# Redesigning a minibinder for archaeal Rpo11

The target is the DNA-directed RNA polymerase subunit Rpo11 from Archaea.

Target sequence: MKEDTSFRVISKGKDYIWVEVINYDNTILRPLVEEIANDPMVLESRYNIEHPTLDNPKIYIRVKEGKPQAAIKRAMRKLEKTFEDLENEVKKSLQ

Starting binder: DEEEEEEEEEEEDEEELRKIQAGFKRAEKRLRRIKARLRKKGGDLFSEYQRFLDRIIRFLKGITLFLEVIFRAAAEDEEEEEEERRRRRKKRKD

This is the structural model for those sequences.
Amino acid sequence: MKEDTSFRVISKGKDYIWVEVINYDNTILRPLVEEIANDPMVLESRYNIEHPTLDNPKIYIRVKEGKPQAAIKRAMRKLEKTFEDLENEVKKSLQ
Amino acid sequence: DEEEEEEEEEEEDEEELRKIQAGFKRAEKRLRRIKARLRKKGGDLFSEYQRFLDRIIRFLKGITLFLEVIFRAAAEDEEEEEEERRRRRKKRKD
């Protein structure tokens, strides 16, 4: 029985947020972090795994202005479009 | 003023993120149905495709959970800001 992925806020402030990822597939984190990093208001968007078997991944997001939610919103809109296109490709390939 | 504008913008961002989250939940549900159909077909020809769908499904679920944590953090910020304003009012009385 596989445990579900979860997230936990480690630390936050006016312009940043640290999030720990529990039981998540590492290879999937990159598209999330990269899309956020592409936002023009994002100063840093990265994740690190110092010891893959001992440590959970940690996502760090910091913005120039405002709060991280605005940058996350814009990134999620782009991911939404990407997955809409991906879903359409999946449907076509199965017809 | 600036503080009010930031609060309104923050609320609009949170509302829009919830709509986006709902969209990801619906997309996950649709992909799970597609995966179920592929499983019925069986065979080695579809096993790589099923693994691909599994990764996408897990990613969509992960985004949903990530956004929920972001929502919770925003709610905590609002509570902290309200408590700070209350402390400032109490401090002025004293």
């Amino acid at each position: 029985m596989k445990e579900d992925t979860s997230f936990r806020v480690i630390s936050k402030g006016k312009d940043y947020i640290w999030v720990e990822v529990i039981n998540y597939d590492n290879t999937i984190l990159r598209p999330l972090v990269e899309e956020i990093a592409n936002d023009p208001m994002v100063l840093e968007s990265r994740y690190n795994i110092e010891h893959p078997t001992l440590d959970n991944p940690k996502i760090y997001i910091r913005v120039k202005e405002g709060k991280p939610q605005a940058a996350i919103k814009r990134a999620m809109r782009k991911l939404e479009k990407t997955f809409e296109d991906l879903e359409n490709e999946v449907k076509k390939s199965l017809q | 003023d600036e503080e009010e504008e930031e609060e309104e913008e923050e609320e609009e961002d949170e509302e829009e993120l919830r709509k986006i989250q709902a969209g990801f939940k619906r997309a996950e549900k649709r992909l799970r149905r597609i995966k179920a159909r592929l499983r019925k077909k069986g065979g080695d020809l579809f096993s790589e495709y099923q693994r691909f769908l599994d990764r996408i499904i897990r990613f969509l679920k992960g985004i949903t959970l990530f956004l929920e944590v972001i929502f919770r953090a925003a709610a905590e910020d609002e509570e902290e800001e309200e408590e700070e304003r209350r402390r400032r009012r109490k401090k002025r009385k004293d």

All structures and binding outcomes here are predictions from modeled complexes, not measurements.

## Round 1: L67I/D77Q

What does L67I/D77Q, in the binder's third helix, do to the starting design?

Result: Predicted binding is unchanged, so the start remains the incumbent. Isoleucine rests against target M76 as leucine does. Glutamine gives up the salt bridge to target K12, which suggests that this pairing is dispensable.

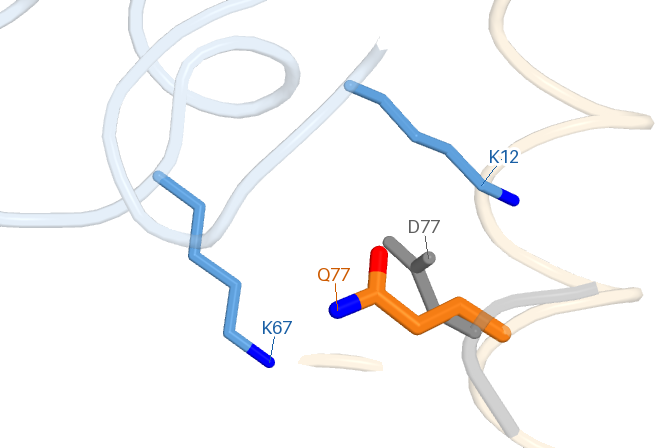
D77Q beside target K12 and K67, with the old side chain gray, the new one orange and target residues blue. The close-ups each come from a single predicted structure, whose polar contacts are dashed; the discussion ignores those that don't recur across predictions.

## Round 2: I34L

Does moving a methyl branch with I34L, in the second helix, matter?

Result: The design ranks about level with the incumbent, which stays. The side chain shifts from target V90 to L94, trading one hydrophobic partner for another.

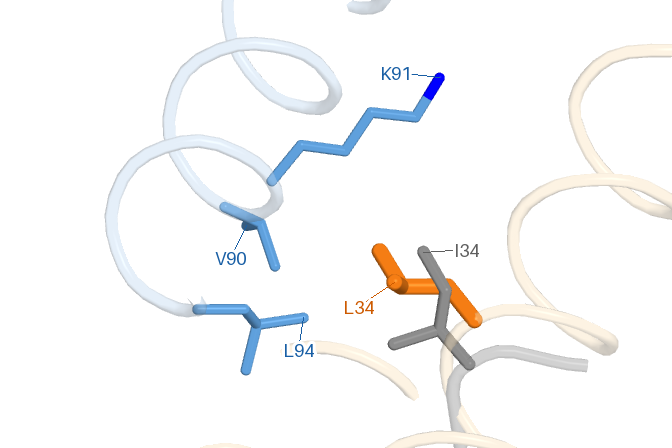
I34L near target V90, K91 and L94.

## Round 3: R30H/A73Q

How does R30H/A73Q, with a swap in each of those helices, fare?

Result: Predicted binding is weaker, and both swaps are dropped. Histidine offers target E87 a hydrogen bond in place of arginine's salt bridge. Glutamine keeps contact with target K12 and brings a polar side chain against hydrophobic V9. Either could be the cost.

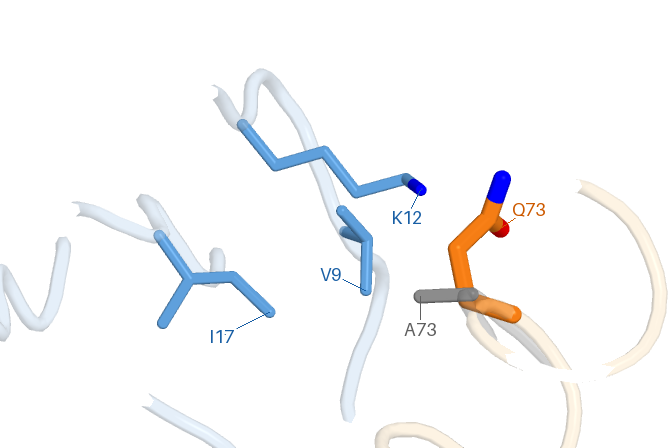
A73Q with target V9, K12 and I17.

## Round 4: L60S/L65T/L67M/V69K

What follows from L60S/L65T/L67M/V69K along the third helix?

Result: Predicted affinity decreases sharply, and the incumbent stands. The original residues touch target F83 (from L60), F7 (from L65), M76 (from L67), and F7 and V9 (from V69). The variant cannot be placed reliably, so its contacts are unknown. Making three hydrophobic positions polar or charged is a plausible cause.

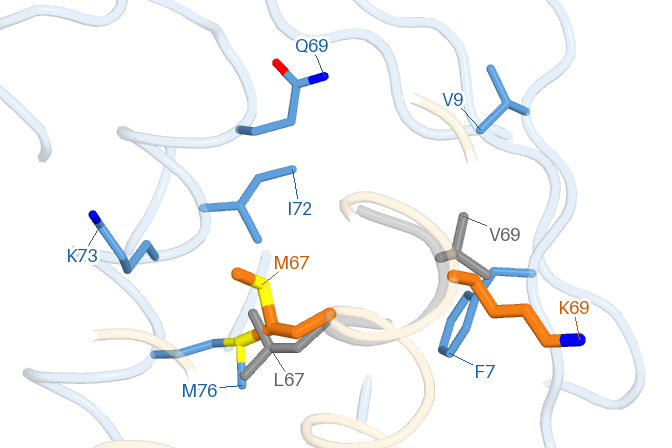
L67M/V69K with target F7, V9, I72 and M76.

## Round 5: E81S

What is the effect of E81S, farther down the third helix?

Result: Predicted affinity holds steady, and the swap is not kept. Glutamate's salt bridge to target K67 disappears and serine finds no lasting partner, so the bridge appears to contribute little.

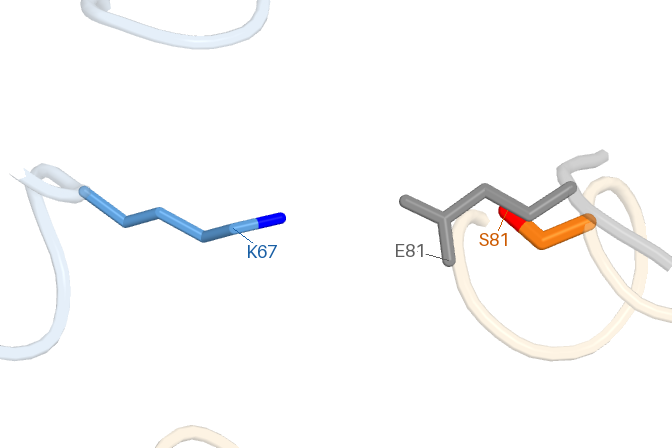
E81S beside target K67.

## Round 6: I20L

How does the second helix respond to I20L?

Result: The ranking hardly moves, and the incumbent remains. Isoleucine touches target M76, while leucine also reaches target R77 and E80. Broader contact brings no evident gain here.

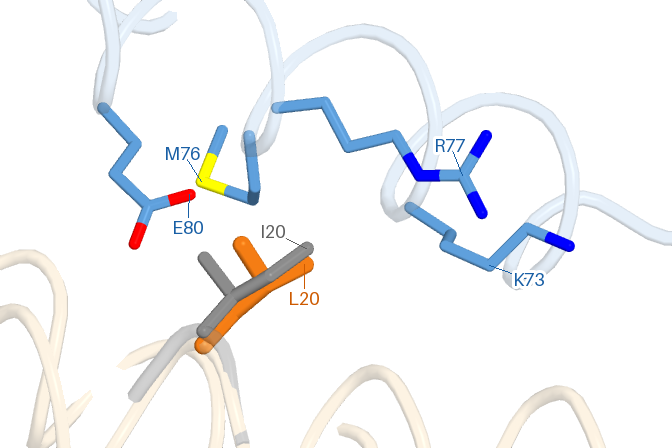
I20L among target K73, M76, R77 and E80.

## Round 7: F66I

What happens when F66I replaces a third-helix ring with a branched chain?

Result: Predicted binding is reduced, so F66 stays. The ring lies among target F7, L32, I36 and I72, whereas isoleucine reaches only F7 and L32. The smaller side chain probably underfills this hydrophobic pocket.

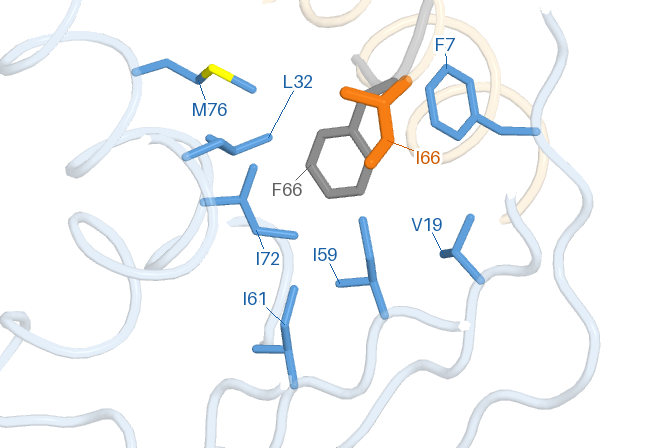
F66I with target F7, V19, L32 and I72.

## Round 8: G62W/I63F/L67Y/V69L

How does G62W/I63F/L67Y/V69L, which enlarges four third-helix residues, compare?

Result: The calculation strongly disfavors it, and nothing is kept. In the incumbent, G62 grazes target F7, and I63 grazes target M76, L79 and F83. Binder L67 meets target M76, and binder V69 meets target F7 and V9. The variant has no dependable modeled placement, perhaps because the combined bulk keeps the helix from seating.

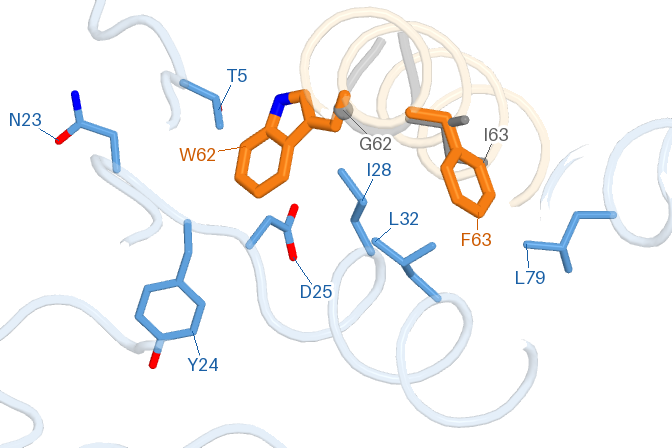
G62W/I63F with target T5, Y24, I28, L32 and L79.

## Round 9: L60I

Does L60I, an exchange of isomers in the third helix, make a difference?

Result: Predicted binding is stronger, and this becomes the incumbent. Both side chains lie against target F83. Elsewhere, binder F24 gains target F83, binder I34 gains target K91, and binder I20 moves from target M76 to K73. The helices may settle differently, though the contacts give no clear explanation.

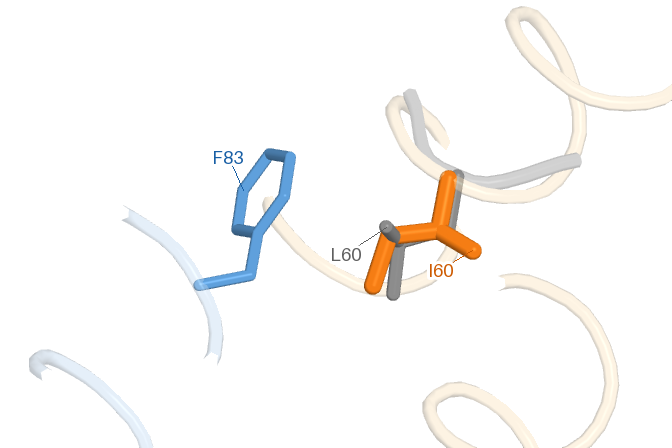
L60I beside target F83.

## Round 10: L38I/L53S/K61Q/E80N

What does L38I/L53S/K61Q/E80N, spread over both helices, do to the new incumbent?

Result: It ranks far lower and is discarded. Position 38 still touches target L94. Binder L53 and E80 lose only glancing contacts with target V90 and K12, respectively, and position 61 has no steady partner either way. These changes do not explain so large a drop, though serine might destabilize the binder's own fold.

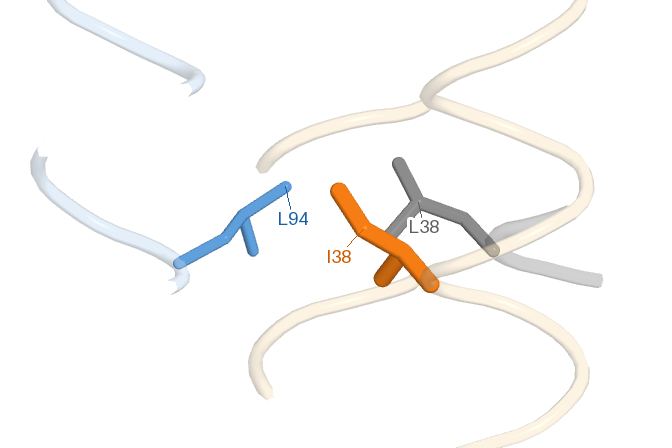
L38I beside target L94.

## Round 11: I20E

What comes of placing a charge in the second helix with I20E?

Result: Predicted binding is much weaker, so I20 is retained. In the incumbent it leans on target K73 and R77. Glutamate forms a salt bridge with R77 but sits near the like-charged target E80, and binder D13 loses its bridge to target K73. Since leucine is tolerated here, repulsion and lost hydrophobic surface likely outweigh the new pairing.

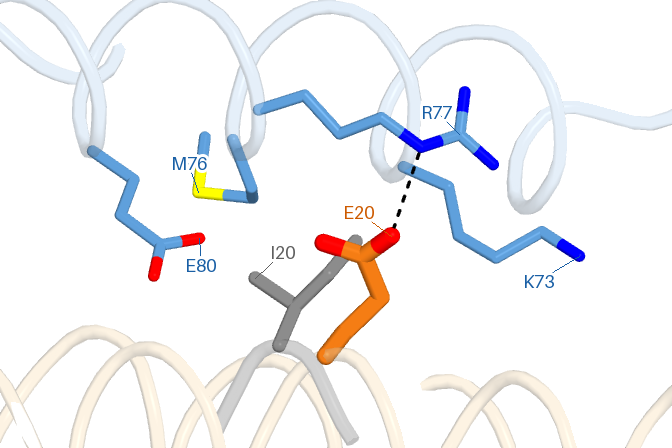
I20E among target K73, M76, R77 and E80.

## Round 12: A27I/L65A

A27I/L65A enlarges a second-helix residue and trims a third-helix one. What is the net effect?

Result: Predicted affinity increases, and both swaps join the incumbent. Where A27 has no steady contact, isoleucine reaches target F83 and E84. Alanine at 65 still touches target F7. Extra hydrophobic cover for F83 is a reasonable explanation, but neither swap is tested alone.

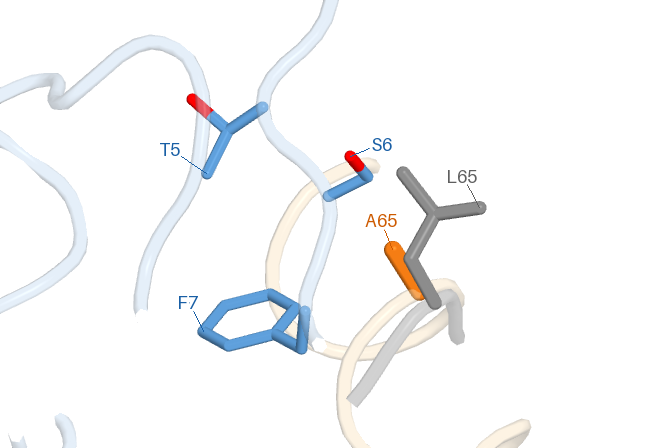
L65A with target T5, S6 and F7.

## Round 13: I63L

How does I63L, within the third helix, rank?

Result: It ranks lower, and I63 stays. Isoleucine only brushes target M76, L79 and F83, while leucine presses on these and on L32. Meanwhile, binder F24 loses target F83 and binder D77 loses its hydrogen bond to target Q69. Leucine may gain its contacts by displacing others.

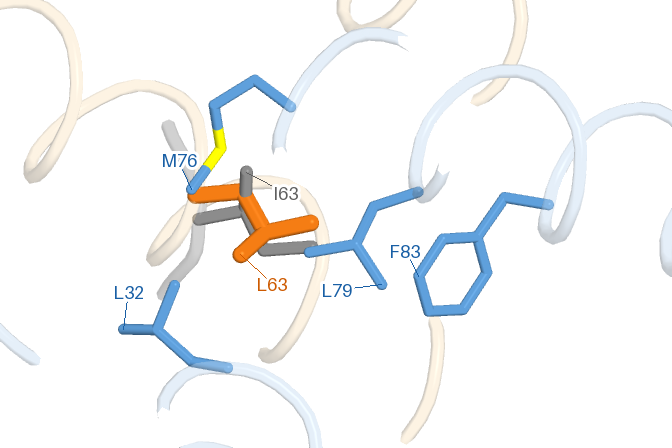
I63L among target L32, M76, L79 and F83.

## Round 14: L38A/D77S

What if L38A/D77S shortens a side chain on each helix?

Result: Predicted binding is essentially unchanged, and the incumbent holds. Alanine still reaches target L94. Serine loses the salt bridge to target K12 and the hydrogen bond to Q69, but binder E80 picks up a bridge to that lysine, possibly compensating.

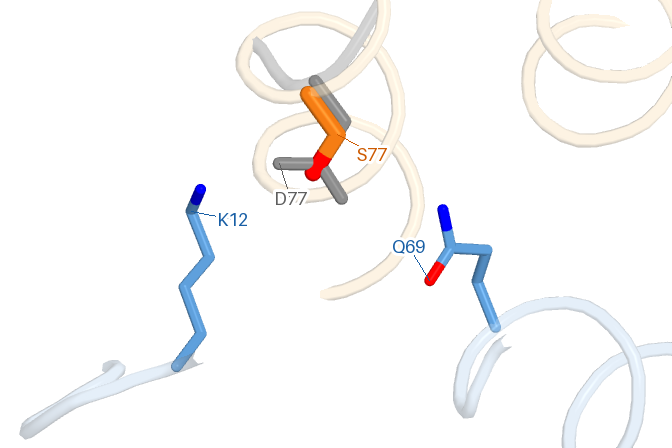
D77S with target K12 and Q69.

## Round 15: E12G/I34L/Y49M/A73V

How does E12G/I34L/Y49M/A73V, spanning a loop and both helices, fare?

Result: Predicted binding is improved, and all four swaps enter the incumbent. Valine at 73 keeps target K12 and adds hydrophobic I17. Position 34 retains target V90 and K91, and loop position 12 has no steady contact before or after. Methionine at 49 merely skims target V90, giving up tyrosine's packing on V90 and L94 and its hydrogen bond to S93. Valine is a plausible contributor, but the credit cannot be divided.

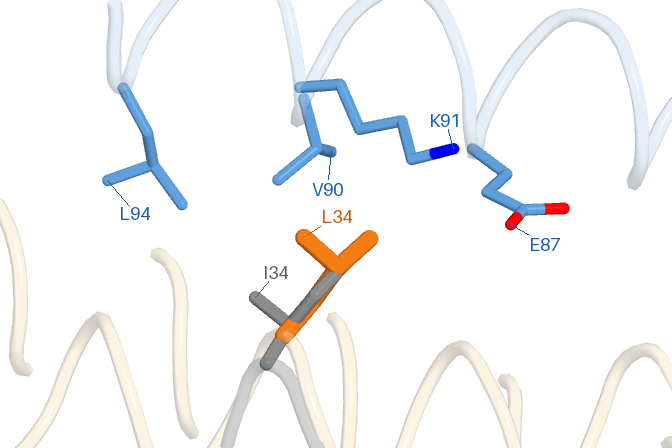
I34L with target E87, V90, K91 and L94.

## Round 16: L38A/I56V

Does trimming both helices with L38A/I56V alter the prediction?

Result: The calculation has no real preference, so the incumbent stays. Valine preserves isoleucine's contact with target F83. Alanine nearly lets go of target L94, but binder K41 and M49 gain contacts there, which may offset the loss.

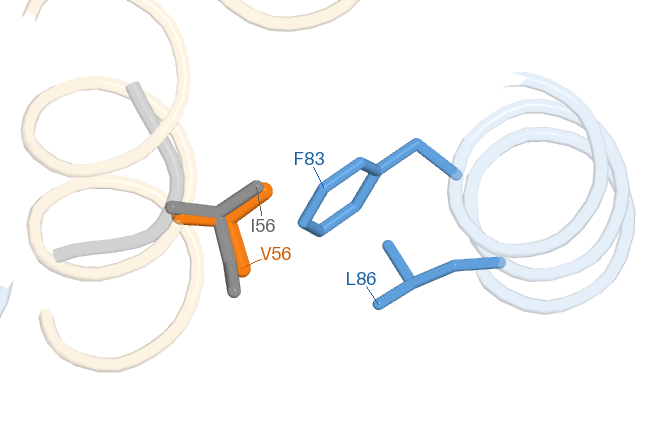
I56V beside target F83 and L86.

## Round 17: F24L/V69T/I70V/E81Q

What results from F24L/V69T/I70V/E81Q, with one swap in the second helix and three in the third?

Result: Predicted affinity decreases, and the swaps are dropped. Binder F24 spans target M76, L79, E80 and F83, of which leucine keeps only E80. Threonine at 69 loses target V9, valine at 70 adds target I17, and glutamine at 81 loses the bridge to target K67. That bridge seems expendable in round 5, so lost hydrophobic packing is the likelier cause.

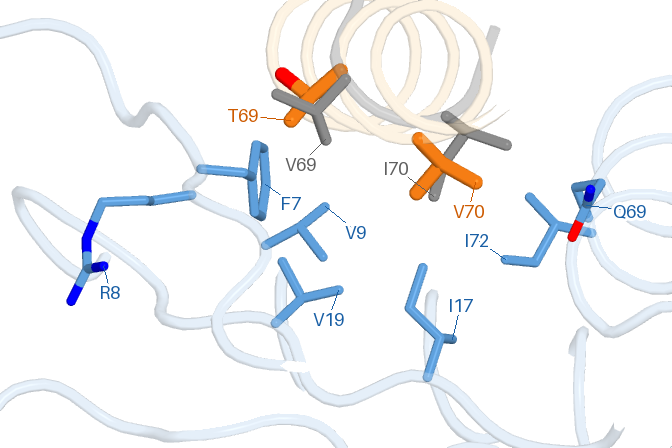
V69T/I70V with target F7, V9, I17, Q69 and I72.

## The final design

The best design is the incumbent from round 15, carrying E12G/A27I/I34L/Y49M/L60I/L65A/A73V. Its predicted binding is far stronger than the start's.

Final binder: DEEEEEEEEEEGDEEELRKIQAGFKRIEKRLRRLKARLRKKGGDLFSEMQRFLDRIIRFIKGITAFLEVIFRVAAEDEEEEEEERRRRRKKRKD

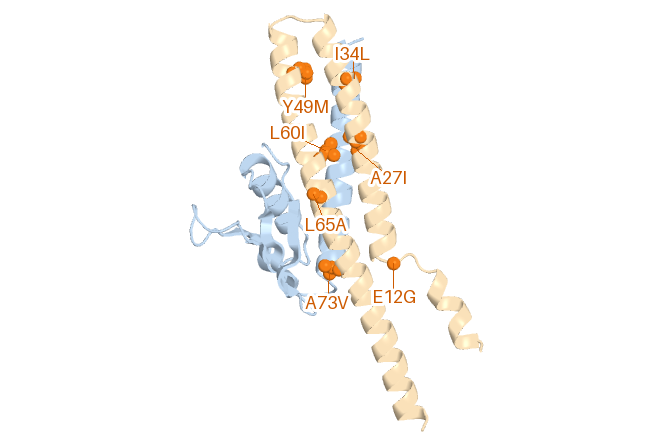
The final complex, with the target pale blue, the binder pale orange and side chains that differ from the start as orange spheres.

## What this target wants

The predictions favor two helices presenting a closely fitted hydrophobic face. Binder F24, I27, I56, F59 and I60 gather around target F83, while the ring of binder F66 fills the pocket by target F7, L32, I36 and I72. Compact nonpolar residues at binder 65, 69 and 73 suit the target's strands. Shape matters too: isoleucine is favored over leucine at binder 60 and 63, whereas either serves at 20 and 34.

At the edges, the favored design pairs binder R30 with target E87, and acidic residues with target K12, K73 and R77. The salt bridges from binder 77 and 81 each appear optional, as does a large side chain at 38.

The predictions disfavor glutamate at binder 20 and shrinking F66 to isoleucine. Grouped swaps also warn, less specifically, against shrinking F24, making the third helix's hydrophobic face polar, or crowding its middle with large rings.